Side-chain chemistry at an antibody interface with a Planomicrobium DUF1871 protein

The site on this DUF1871 domain-containing protein from Planomicrobium posed a problem of mixed chemistry. Its helices displayed isoleucines beside glutamates, while an adjoining loop offered leucine, methionine and exposed backbone. A binder had to cover the nonpolar surface while accommodating polar groups that would otherwise bond to water.

The target sequence was: MVNEEMNKQAGIIMEEWDPLALGGGMYSNPIIDVIEQLQLLDDPSGLAKQIQSIYQISFGIWIPLEKCVAVSYKLLALKFEAKNII

The starting antibody Fv was: VH: QVQLVQSGGEVKKPGASVKVSCKASGYTSTDSVTSWVRQAPGQGLEWMGWIVPKIGLTKYAQKVQGRVSMTIDTHTSTANMELRSLRSDDTAVYYCAKLFRLPTSSGSRYYKEVWGQGTTVTVSS VL: DVVMTQSPLSLPVTLGQPASISCRSSQSLPEYITRFSLSWFQQRPGQSPRRLIYKISNRDSGVPDRFSGSGSGTDFTLKISRVEAEDVGVYYCMQTYDGTLTFGGGTKVEIK

Predicted complex (target, then binder):
Amino acid sequence: MVNEEMNKQAGIIMEEWDPLALGGGMYSNPIIDVIEQLQLLDDPSGLAKQIQSIYQISFGIWIPLEKCVAVSYKLLALKFEAKNII
Amino acid sequence: QVQLVQSGGEVKKPGASVKVSCKASGYTSTDSVTSWVRQAPGQGLEWMGWIVPKIGLTKYAQKVQGRVSMTIDTHTSTANMELRSLRSDDTAVYYCAKLFRLPTSSGSRYYKEVWGQGTTVTVSS
Amino acid sequence: DVVMTQSPLSLPVTLGQPASISCRSSQSLPEYITRFSLSWFQQRPGQSPRRLIYKISNRDSGVPDRFSGSGSGTDFTLKISRVEAEDVGVYYCMQTYDGTLTFGGGTKVEIK
């Protein structure tokens, strides 16, 4: 399915993002939540605010919104490619 | 290369506390996670927790939650694990380890997995 | 809590023959989380543990290619294609989920 491949690639992006320099396997629940939001949102600014909120809830740490925007664009580029929208 | 050298073995009575130290040498990264794993005699490996020194984030295994404290002194590159209210089933070899690869900003540097030599803690009356 | 169940508990193997060790997780995770979650460790007699495999199937640095890992969902396997004398020891799977590390009970490999 298209969504399965998108989720796989999004998972790779989010594991490699590693905004707190913790290493692999440390972000399981935040990543699940981000991928759920990616299903619902097409707006980079909206997705970025959700990512920031998700990580604040999980770690008590404000990731700079600019970093959240940058990764949101990567996720949304993946989402549009997976939909094969031409 | 990177080595983790642990403090010597200890014999303790039930109800006491023990502090095991773990000194890293051969590298200078202060943001790597230090994990603690123990192994009771004839038993398997049991994770106890980890600490991230840069941000002070810790996570402890539920079985030892409330009895364990993990700290790190970044000036001496020494991690410490304290286990309080010792019981006889805390008798084990205690290992510190670096188990998580750290990506670098350049993508060229990585951290190889490494274990300390182990510290035997015996809890007996 | 997550339980990692290994089988067999004891595995006597003839030198040069293959060995296969199974690990089952009590927790079902999304595939995109599972793929990062599983590692295999070796502990030789009297030594500290050593990681062999991470991310289900990636060999760690310096690990011989006779070791391979596979699996998906809740079922994972470590294979040794040709057992050598230095492979004697106890093997553990470990699943990482949200920073919690859970080891399997271990499989003792010995030469018969």
């Amino acid at each position: 399915m298209v969504n399965e491949e998108m989720n796989k690639q999004a998972g790779i992006i989010m594991e490699e993002w590693d905004p707190l320099a913790l290493g692999g396997g440390m972000y399981s629940n935040p990543i699940i939540d981000v991928i759920e939001q990616l299903q619902l949102l097409d707006d980079p600014s909206g997705l970025a605010k959700q990512i920031q909120s998700i990580y604040q809830i999980s770690f008590g740490i404000w990731i700079p919104l600019e970093k959240c925007v940058a990764v949101s664009y990567k996720l949304l580029a993946l989402k549009f490619e997976a939909k094969n929208i031409i | 290369q990177v080595q983790l050298v642990q403090s010597g073995g200890e014999v303790k009575k039930p109800g006491a506390s023990v502090k095991v130290s773990c000194k890293a040498s051969g590298y200078t990264s202060t943001d790597s996670v230090t994990s603690w794993v123990r192994q009771a005699p004839g038993q398997g490996l049991e994770w106890m927790g980890w600490i991230v020194p840069k941000i002070g984030l810790t996570k402890y295994a539920q079985k030892v939650q409330g009895r364990v404290s993990m700290t790190i002194d970044t000036h001496t590159s020494t991690a410490n694990m304290e286990l309080r209210s010792l019981r006889s089933d805390d008798t084990a070899v205690y290992y510190c380890a670096k188990l998580f690869r750290l990506p670098t900003s350049s993508g060229s540097r990585y951290y190889k997995e490494v274990w300390g030599q182990g510290t035997t803690v015996t809890v007996s009356s | 809590d997550v339980v990692m169940t290994q089988s067999p508990l004891s595995l006597p193997v003839t030198l040069g023959q293959p060995a296969s060790i199974s690990c089952r997780s009590s927790q079902s995770l999304p595939e995109y989380i599972t793929r990062f979650s599983l590692s295999w460790f070796q502990q030789r007699p009297g030594q500290s543990p050593r990681r062999l495999i991470y991310k289900i199937s990636n060999r760690d640095s310096g690990v011989p290619d006779r070791f391979s890992g596979s699996g998906s969902g809740t079922d994972f396997t470590l294979k040794i294609s040709r057992v050598e004398a230095e492979d004697v020891g106890v093997y553990y799977c470990m699943q990482t989920y949200d920073g919690t590390l859970t080891f399997g009970g271990g499989t003792k490999v010995e030469i018969k």

Residues are numbered sequentially along each chain, not by an antibody convention. Every structure and binding outcome described here was computed rather than measured. Each candidate was made from the best design so far, called the parent, and compared with it.

1. The light-chain variant D98N was predicted to preserve affinity, and the parent was kept. In CDR-L3, Asp98 had hydrogen-bonded to target Asn29 and, through its own backbone, to target Ser28. Asparagine lost the bond to Asn29 but still rested against it and kept the backbone bond, suggesting that the negative charge was dispensable.

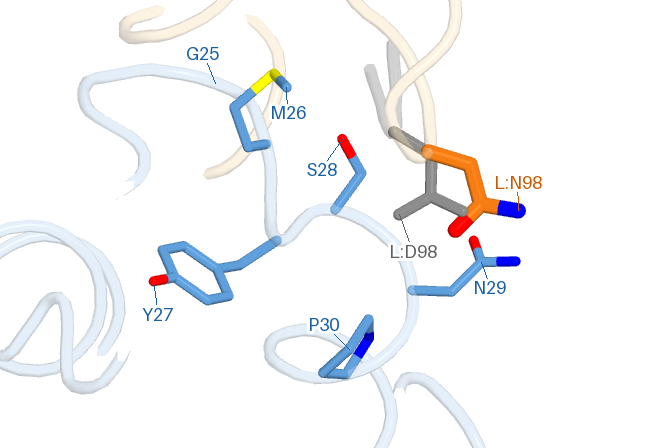
Light-chain D98N near target Ser28 and Asn29, with the old side chain gray, the new one orange and target residues blue. In every panel, a dashed line is a polar contact in that particular model; the description keeps to bonds found in a majority of the models.

2. Consider the light-chain combination Y32T, F36I and D98G. It hurt predicted binding severely and was discarded. In the parent, Tyr32 of CDR-L1 lay across the target helices, Phe36 covered target Ile12 and Glu15, and Asp98 held Ser28 and Asn29. The candidate could not be placed reliably on the target. Lost aromatic surface was a plausible cause, but no single mutation could be blamed.

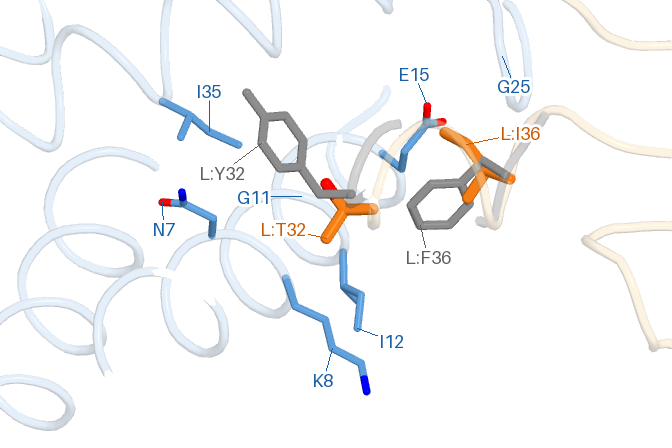
Light-chain Y32T and F36I laid onto the parent's pose, near target Lys8, Ile12, Glu15 and Ile35.

3. Introduced into the parent, heavy-chain D31G left predicted binding essentially unaltered and was not retained. This CDR-H1 aspartate had only grazed target Ala21, and glycine made no lasting contact, so there was apparently little to lose.

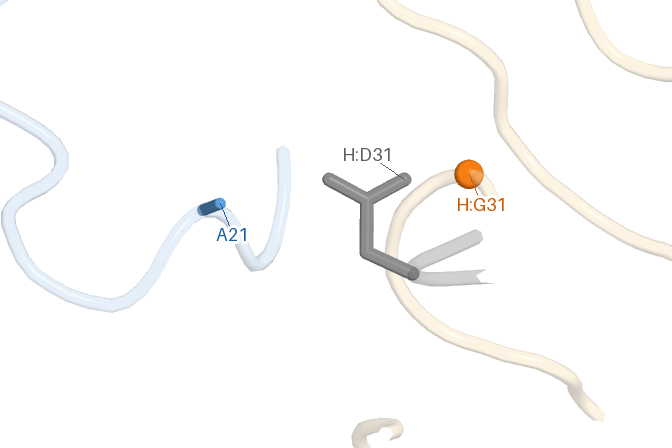
Heavy-chain D31G beside target Ala21.

4. The light-chain variant I33E was predicted to lower affinity sharply and was rejected. Ile33 of CDR-L1 had nestled against target Ser28, Ile31 and Ile32, whereas glutamate gave no dependable binding geometry. The likely difficulty was the cost of stripping water from a carboxylate to set it against a largely nonpolar patch.

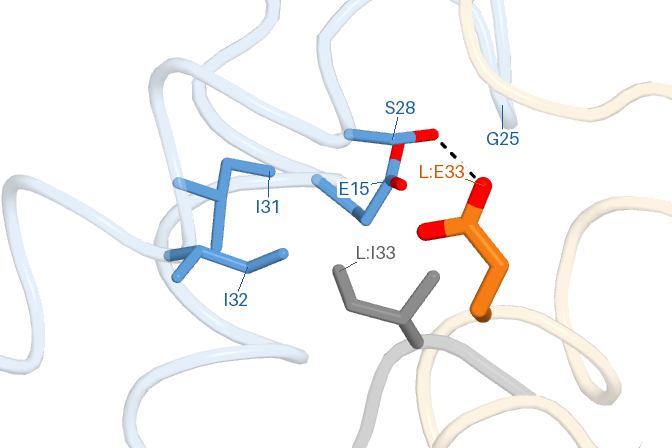
Light-chain I33E near target Glu15, Ser28, Ile31 and Ile32.

5. Take next heavy-chain V33L. It made no appreciable difference to predicted binding, and the parent stood. Valine and leucine at this CDR-H1 position both merely brushed target Leu22 and Met26, so the extra carbon bought no new interaction.

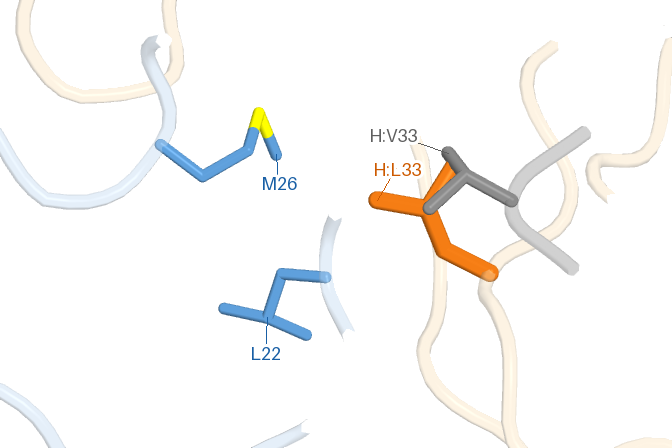
Heavy-chain V33L beside target Leu22 and Met26.

6. Swapped in together, heavy-chain V33R and light-chain I33L and D98N boosted predicted binding, and this candidate became the parent. Heavy-chain Arg33 hydrogen-bonded to the backbone of target Leu22 and lay against Met26, as suits a long side chain with a polar tip. Light-chain Leu33 kept the isoleucine's contacts, and Asn98 bonded to the backbone of target Asn29. Elsewhere, heavy-chain Ile55 met target Leu20 and light-chain Thr96 bonded to the Gly25 backbone, while light-chain Tyr32 drew away from target Ile31 and Ile32, and Arg35 from Ile12. Since D98N alone had been neutral, the gain probably involved one or both of the other mutations, but their shares could not be separated.

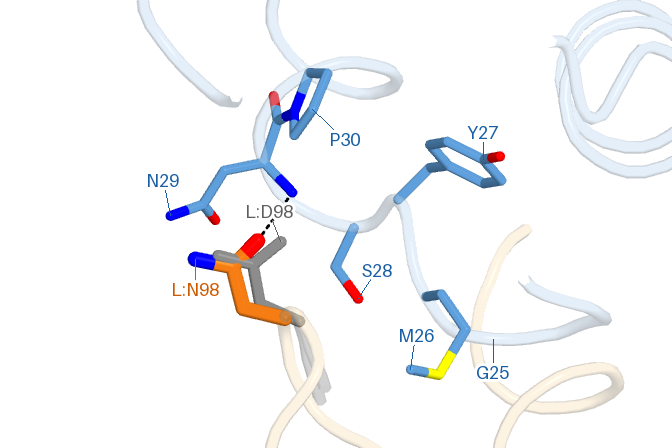
Light-chain D98N near target Gly25, Ser28 and Asn29.

7. The variant combining heavy-chain S108R with light-chain Y32H and F36H was predicted to lower affinity greatly and was dropped. Ser108 had scarcely reached target Glu16, whereas Tyr32 had covered target Asn7, Lys8 and Ile35, and Phe36 had covered Ile12 and Glu15. No trustworthy complex emerged. The smaller, more polar histidines may have suited the helices poorly, although the arginine could also have contributed.

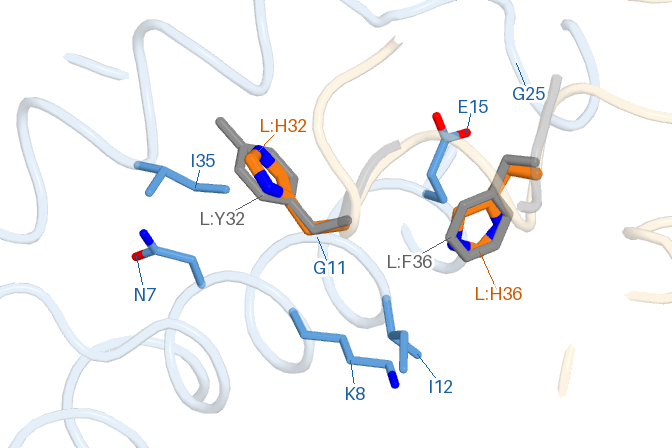
Light-chain Y32H and F36H near target Asn7, Lys8, Ile12 and Glu15.

8. Consider heavy-chain Y111F together with light-chain F36S and Y97F. Predicted binding stayed about the same, and the parent was kept. Phe111 remained against target Gly23 but lost the tyrosine's hydrogen bond to Asp18. Ser36 kept target Glu15 but gave up Ile12, and Phe97 settled against target Ser28. Neighbouring contacts shifted too, with light-chain Tyr32 regaining target Ile31 and Ile32. Gains and losses may have cancelled.

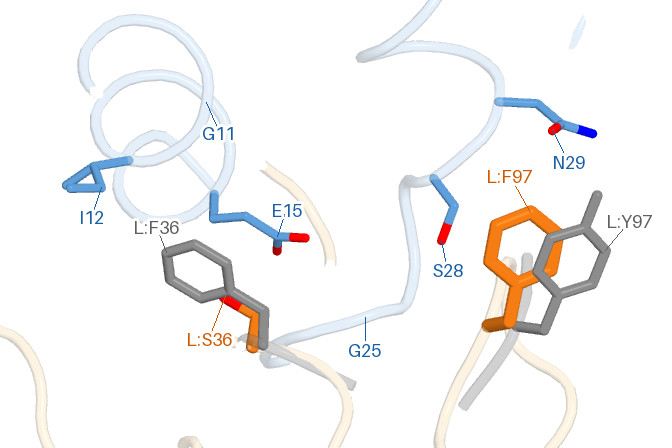
Light-chain F36S and Y97F near target Ile12, Glu15, Ser28 and Asn29.

9. Placed alone in the parent, light-chain Y97F improved predicted binding and was carried forward. The tyrosine had skimmed target Gly25, Ser28 and Asn29, and phenylalanine skimmed only Ser28. However, the adjacent light-chain Asn98 gained a hydrogen bond to the Ser28 backbone. Removing the hydroxyl may have let CDR-L3 seat more favorably.

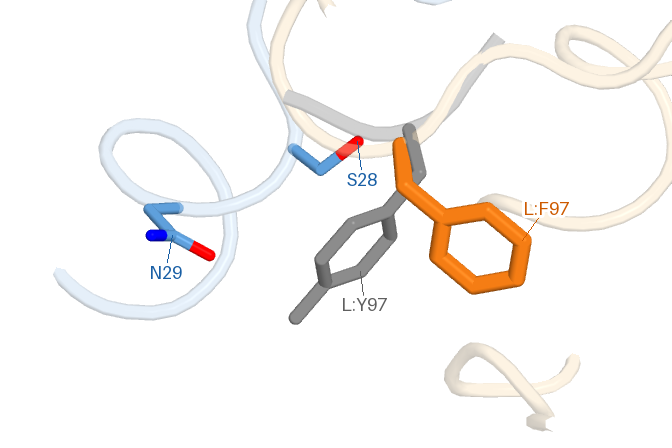
Light-chain Y97F beside target Ser28 and Asn29.

10. The light-chain variant F36K was predicted to weaken affinity severely and was rejected. Lysine stayed against target Glu15 and formed a salt bridge with Glu16, but lost the ring's contact with Ile12 and a backbone hydrogen bond to Gly25. Contacts elsewhere with target Leu22 and Met26 also disappeared. Serine had given up Ile12 in candidate 8 without such a penalty, albeit alongside other mutations, so lysine's charge or length probably imposed a cost of its own.

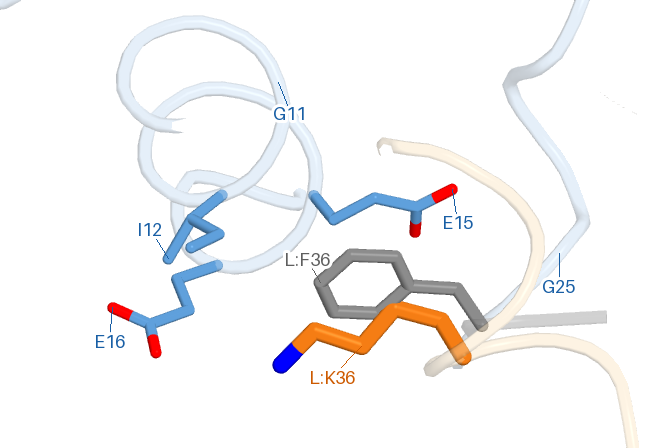
Light-chain F36K near target Ile12, Glu15, Glu16 and Gly25.

11. Turn to heavy-chain R33N. It hurt predicted binding and was not kept. Asparagine preserved the hydrogen bond to the backbone of target Leu22 but lost arginine's packing against Leu22 and Met26. Heavy-chain Trp50 and light-chain Leu101 also lost touch with that pair. Arginine's value therefore seemed to lie partly in its long stem.

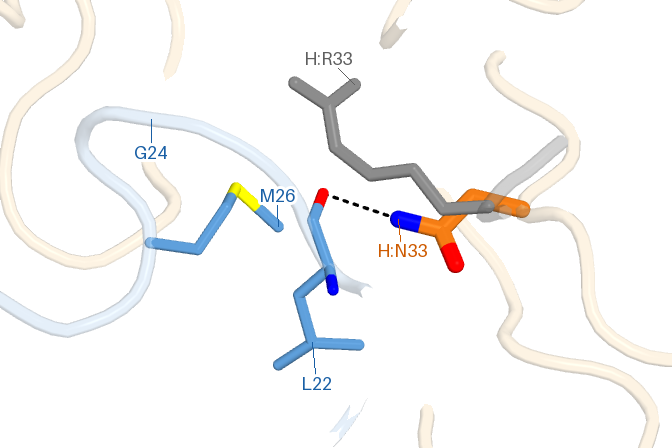
Heavy-chain R33N near target Leu22, Gly24 and Met26.

12. Swapped into the parent, heavy-chain L57F impaired predicted binding and was set aside. Leu57 of CDR-H2 had touched both target Phe59 and Ile61, while phenylalanine reached only Phe59. Both side chains are hydrophobic, so the branched shape of leucine probably fitted better than a flat ring.

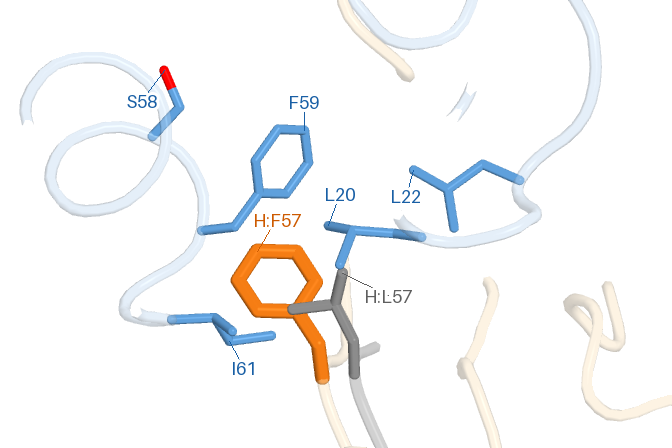
Heavy-chain L57F near target Leu22, Phe59 and Ile61.

13. The variant carrying heavy-chain V52W and light-chain L29Y and Y32T had far lower predicted affinity and was discarded. Val52 had rested on target Leu22, Leu29 had grazed target Ser28, and Tyr32 had lain against the helices. The candidate found no reliable orientation. Crowding by the larger rings or loss of the tyrosine could each have been responsible.

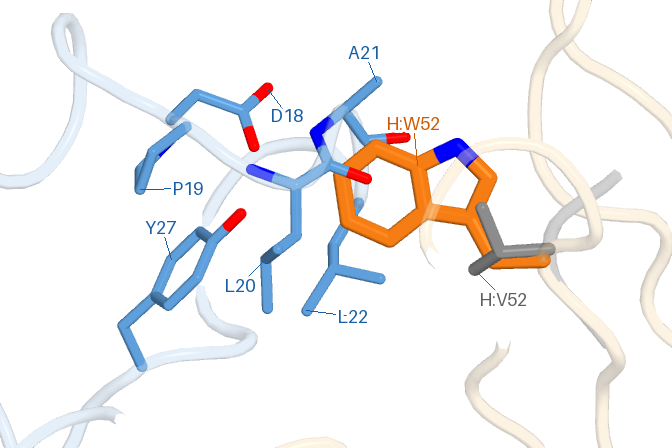
Heavy-chain V52W laid onto the parent's pose, near target Leu20, Ala21 and Leu22.

14. Now take light-chain Y32N alone. It hurt predicted binding badly, and the parent stood. Without the ring that had covered target Asn7, Lys8 and Ile35, the complex could not be modelled with confidence. This isolated a position altered in candidates 2, 7 and 13, and suggested that smaller polar residues could not replace tyrosine's broad face.

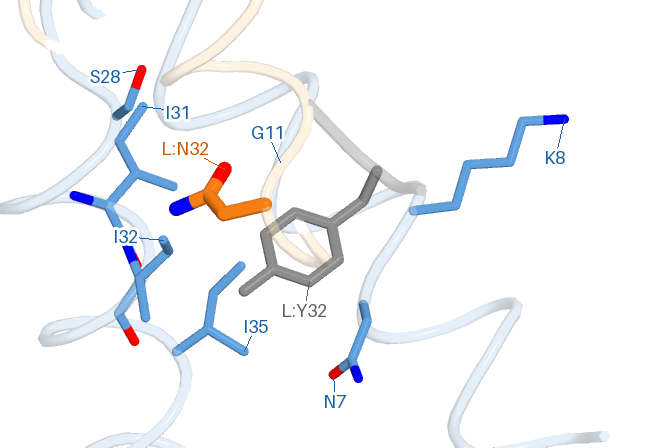
Light-chain Y32N laid onto the parent's pose, near target Asn7, Lys8, Gly11 and Ile35.

15. Introduced into the parent, heavy-chain R109Y did not appreciably alter predicted binding and was not adopted. Arg109 of CDR-H3 had formed a salt bridge with target Asp18 and hydrogen bonds to the backbone of Trp17 and Asp18. Tyrosine made no persistent contact. The contacts did not explain this tolerance, although exposed polar bonds often gain little over bonds to water.

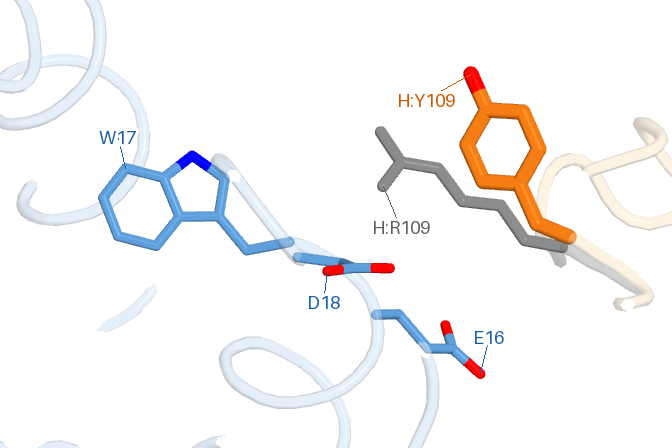
Heavy-chain R109Y near target Glu16, Trp17 and Asp18.

16. The light-chain variant N98S was predicted to lower affinity and was rejected. Serine kept the contacts with target Asn29 and the bond from its own backbone to Ser28. It neither packed against Ser28 nor bonded to that residue's backbone as asparagine had, presumably because it was too short.

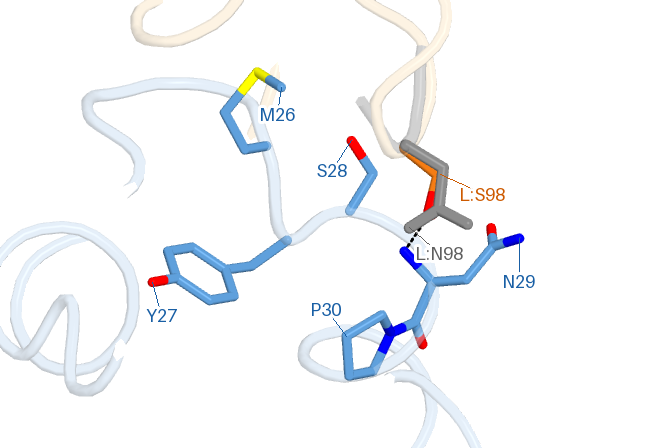
Light-chain N98S near target Tyr27, Ser28 and Asn29.

17. Consider heavy-chain S32T. It left predicted binding about the same, and the parent was retained. Both residues made only glancing contact with target Ala21, so the added methyl group in CDR-H1 appeared neither to fill a gap nor to clash.

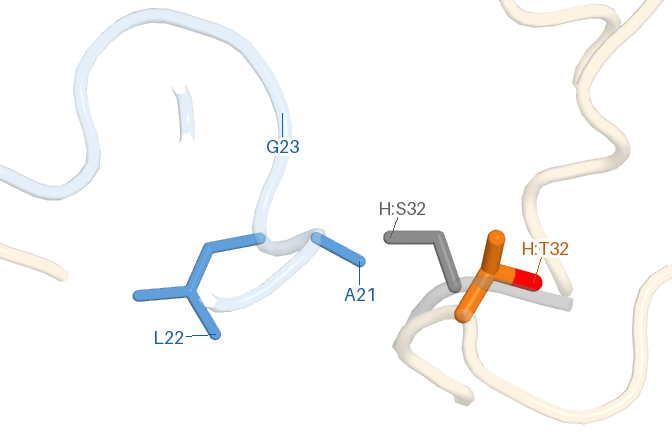
Heavy-chain S32T near target Ala21, Leu22 and Gly23.

18. Swapped into the parent, heavy-chain R101W boosted predicted binding and was adopted. Arg101 of CDR-H3 had made no stable contact, and tryptophan itself only brushed target Ala21. Around it, however, heavy-chain Arg109 packed against Ala21, heavy-chain Tyr111 bonded to the Ala21 backbone, and heavy-chain Leu57 reached target Leu22. Heavy-chain Trp50 lost Leu22, and light-chain Leu101 lost target Met26. The benefit was probably indirect, with the indole helping to arrange CDR-H3 against the target loop.

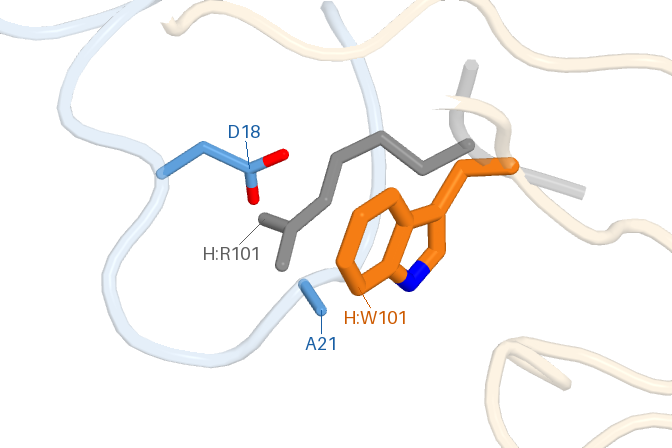
Heavy-chain R101W near target Asp18 and Ala21.

The best design was candidate 18, which carried heavy-chain V33R and R101W and light-chain I33L, Y97F and D98N. It was predicted to bind far better than the starting Fv, and its interface was modelled with confidence.

Its sequence was: VH: QVQLVQSGGEVKKPGASVKVSCKASGYTSTDSRTSWVRQAPGQGLEWMGWIVPKIGLTKYAQKVQGRVSMTIDTHTSTANMELRSLRSDDTAVYYCAKLFWLPTSSGSRYYKEVWGQGTTVTVSS VL: DVVMTQSPLSLPVTLGQPASISCRSSQSLPEYLTRFSLSWFQQRPGQSPRRLIYKISNRDSGVPDRFSGSGSGTDFTLKISRVEAEDVGVYYCMQTFNGTLTFGGGTKVEIK

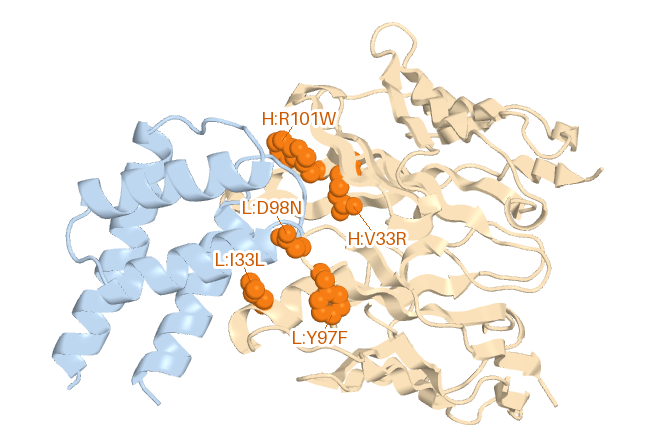
The final complex, with the target pale blue, the binder pale orange and side chains that differ from the start as orange spheres.

On the target helices, the predictions favored broad, uncharged side chains from the light chain: tyrosine at 32 against target Asn7, Lys8, Gly11 and Ile35, an aliphatic residue at 33 against target Ile31 and Ile32, and phenylalanine at 36 over target Ile12 and Glu15, although serine was tolerated there in one combination. Beside target Ser28 and Asn29, they preferred phenylalanine to tyrosine at light-chain 97 and asparagine to serine at 98.

On the target loop, they favored nonpolar packing combined with hydrogen bonds to backbone. Heavy-chain Arg33 and Tyr111 supplied both, heavy-chain Trp50, Ile55 and Leu57 covered the hydrophobic residues in and near the loop, and heavy-chain Trp101 appeared to help indirectly. Heavy-chain positions 31, 32 and 109 tolerated the mutations tried.

The predictions argued against a small polar residue at light-chain 32, glutamate at light-chain 33, lysine at light-chain 36, shortening heavy-chain Arg33 to asparagine, and phenylalanine at heavy-chain 57. Despite the target's acidic side chains, they favored close fit and backbone hydrogen bonding over salt bridges.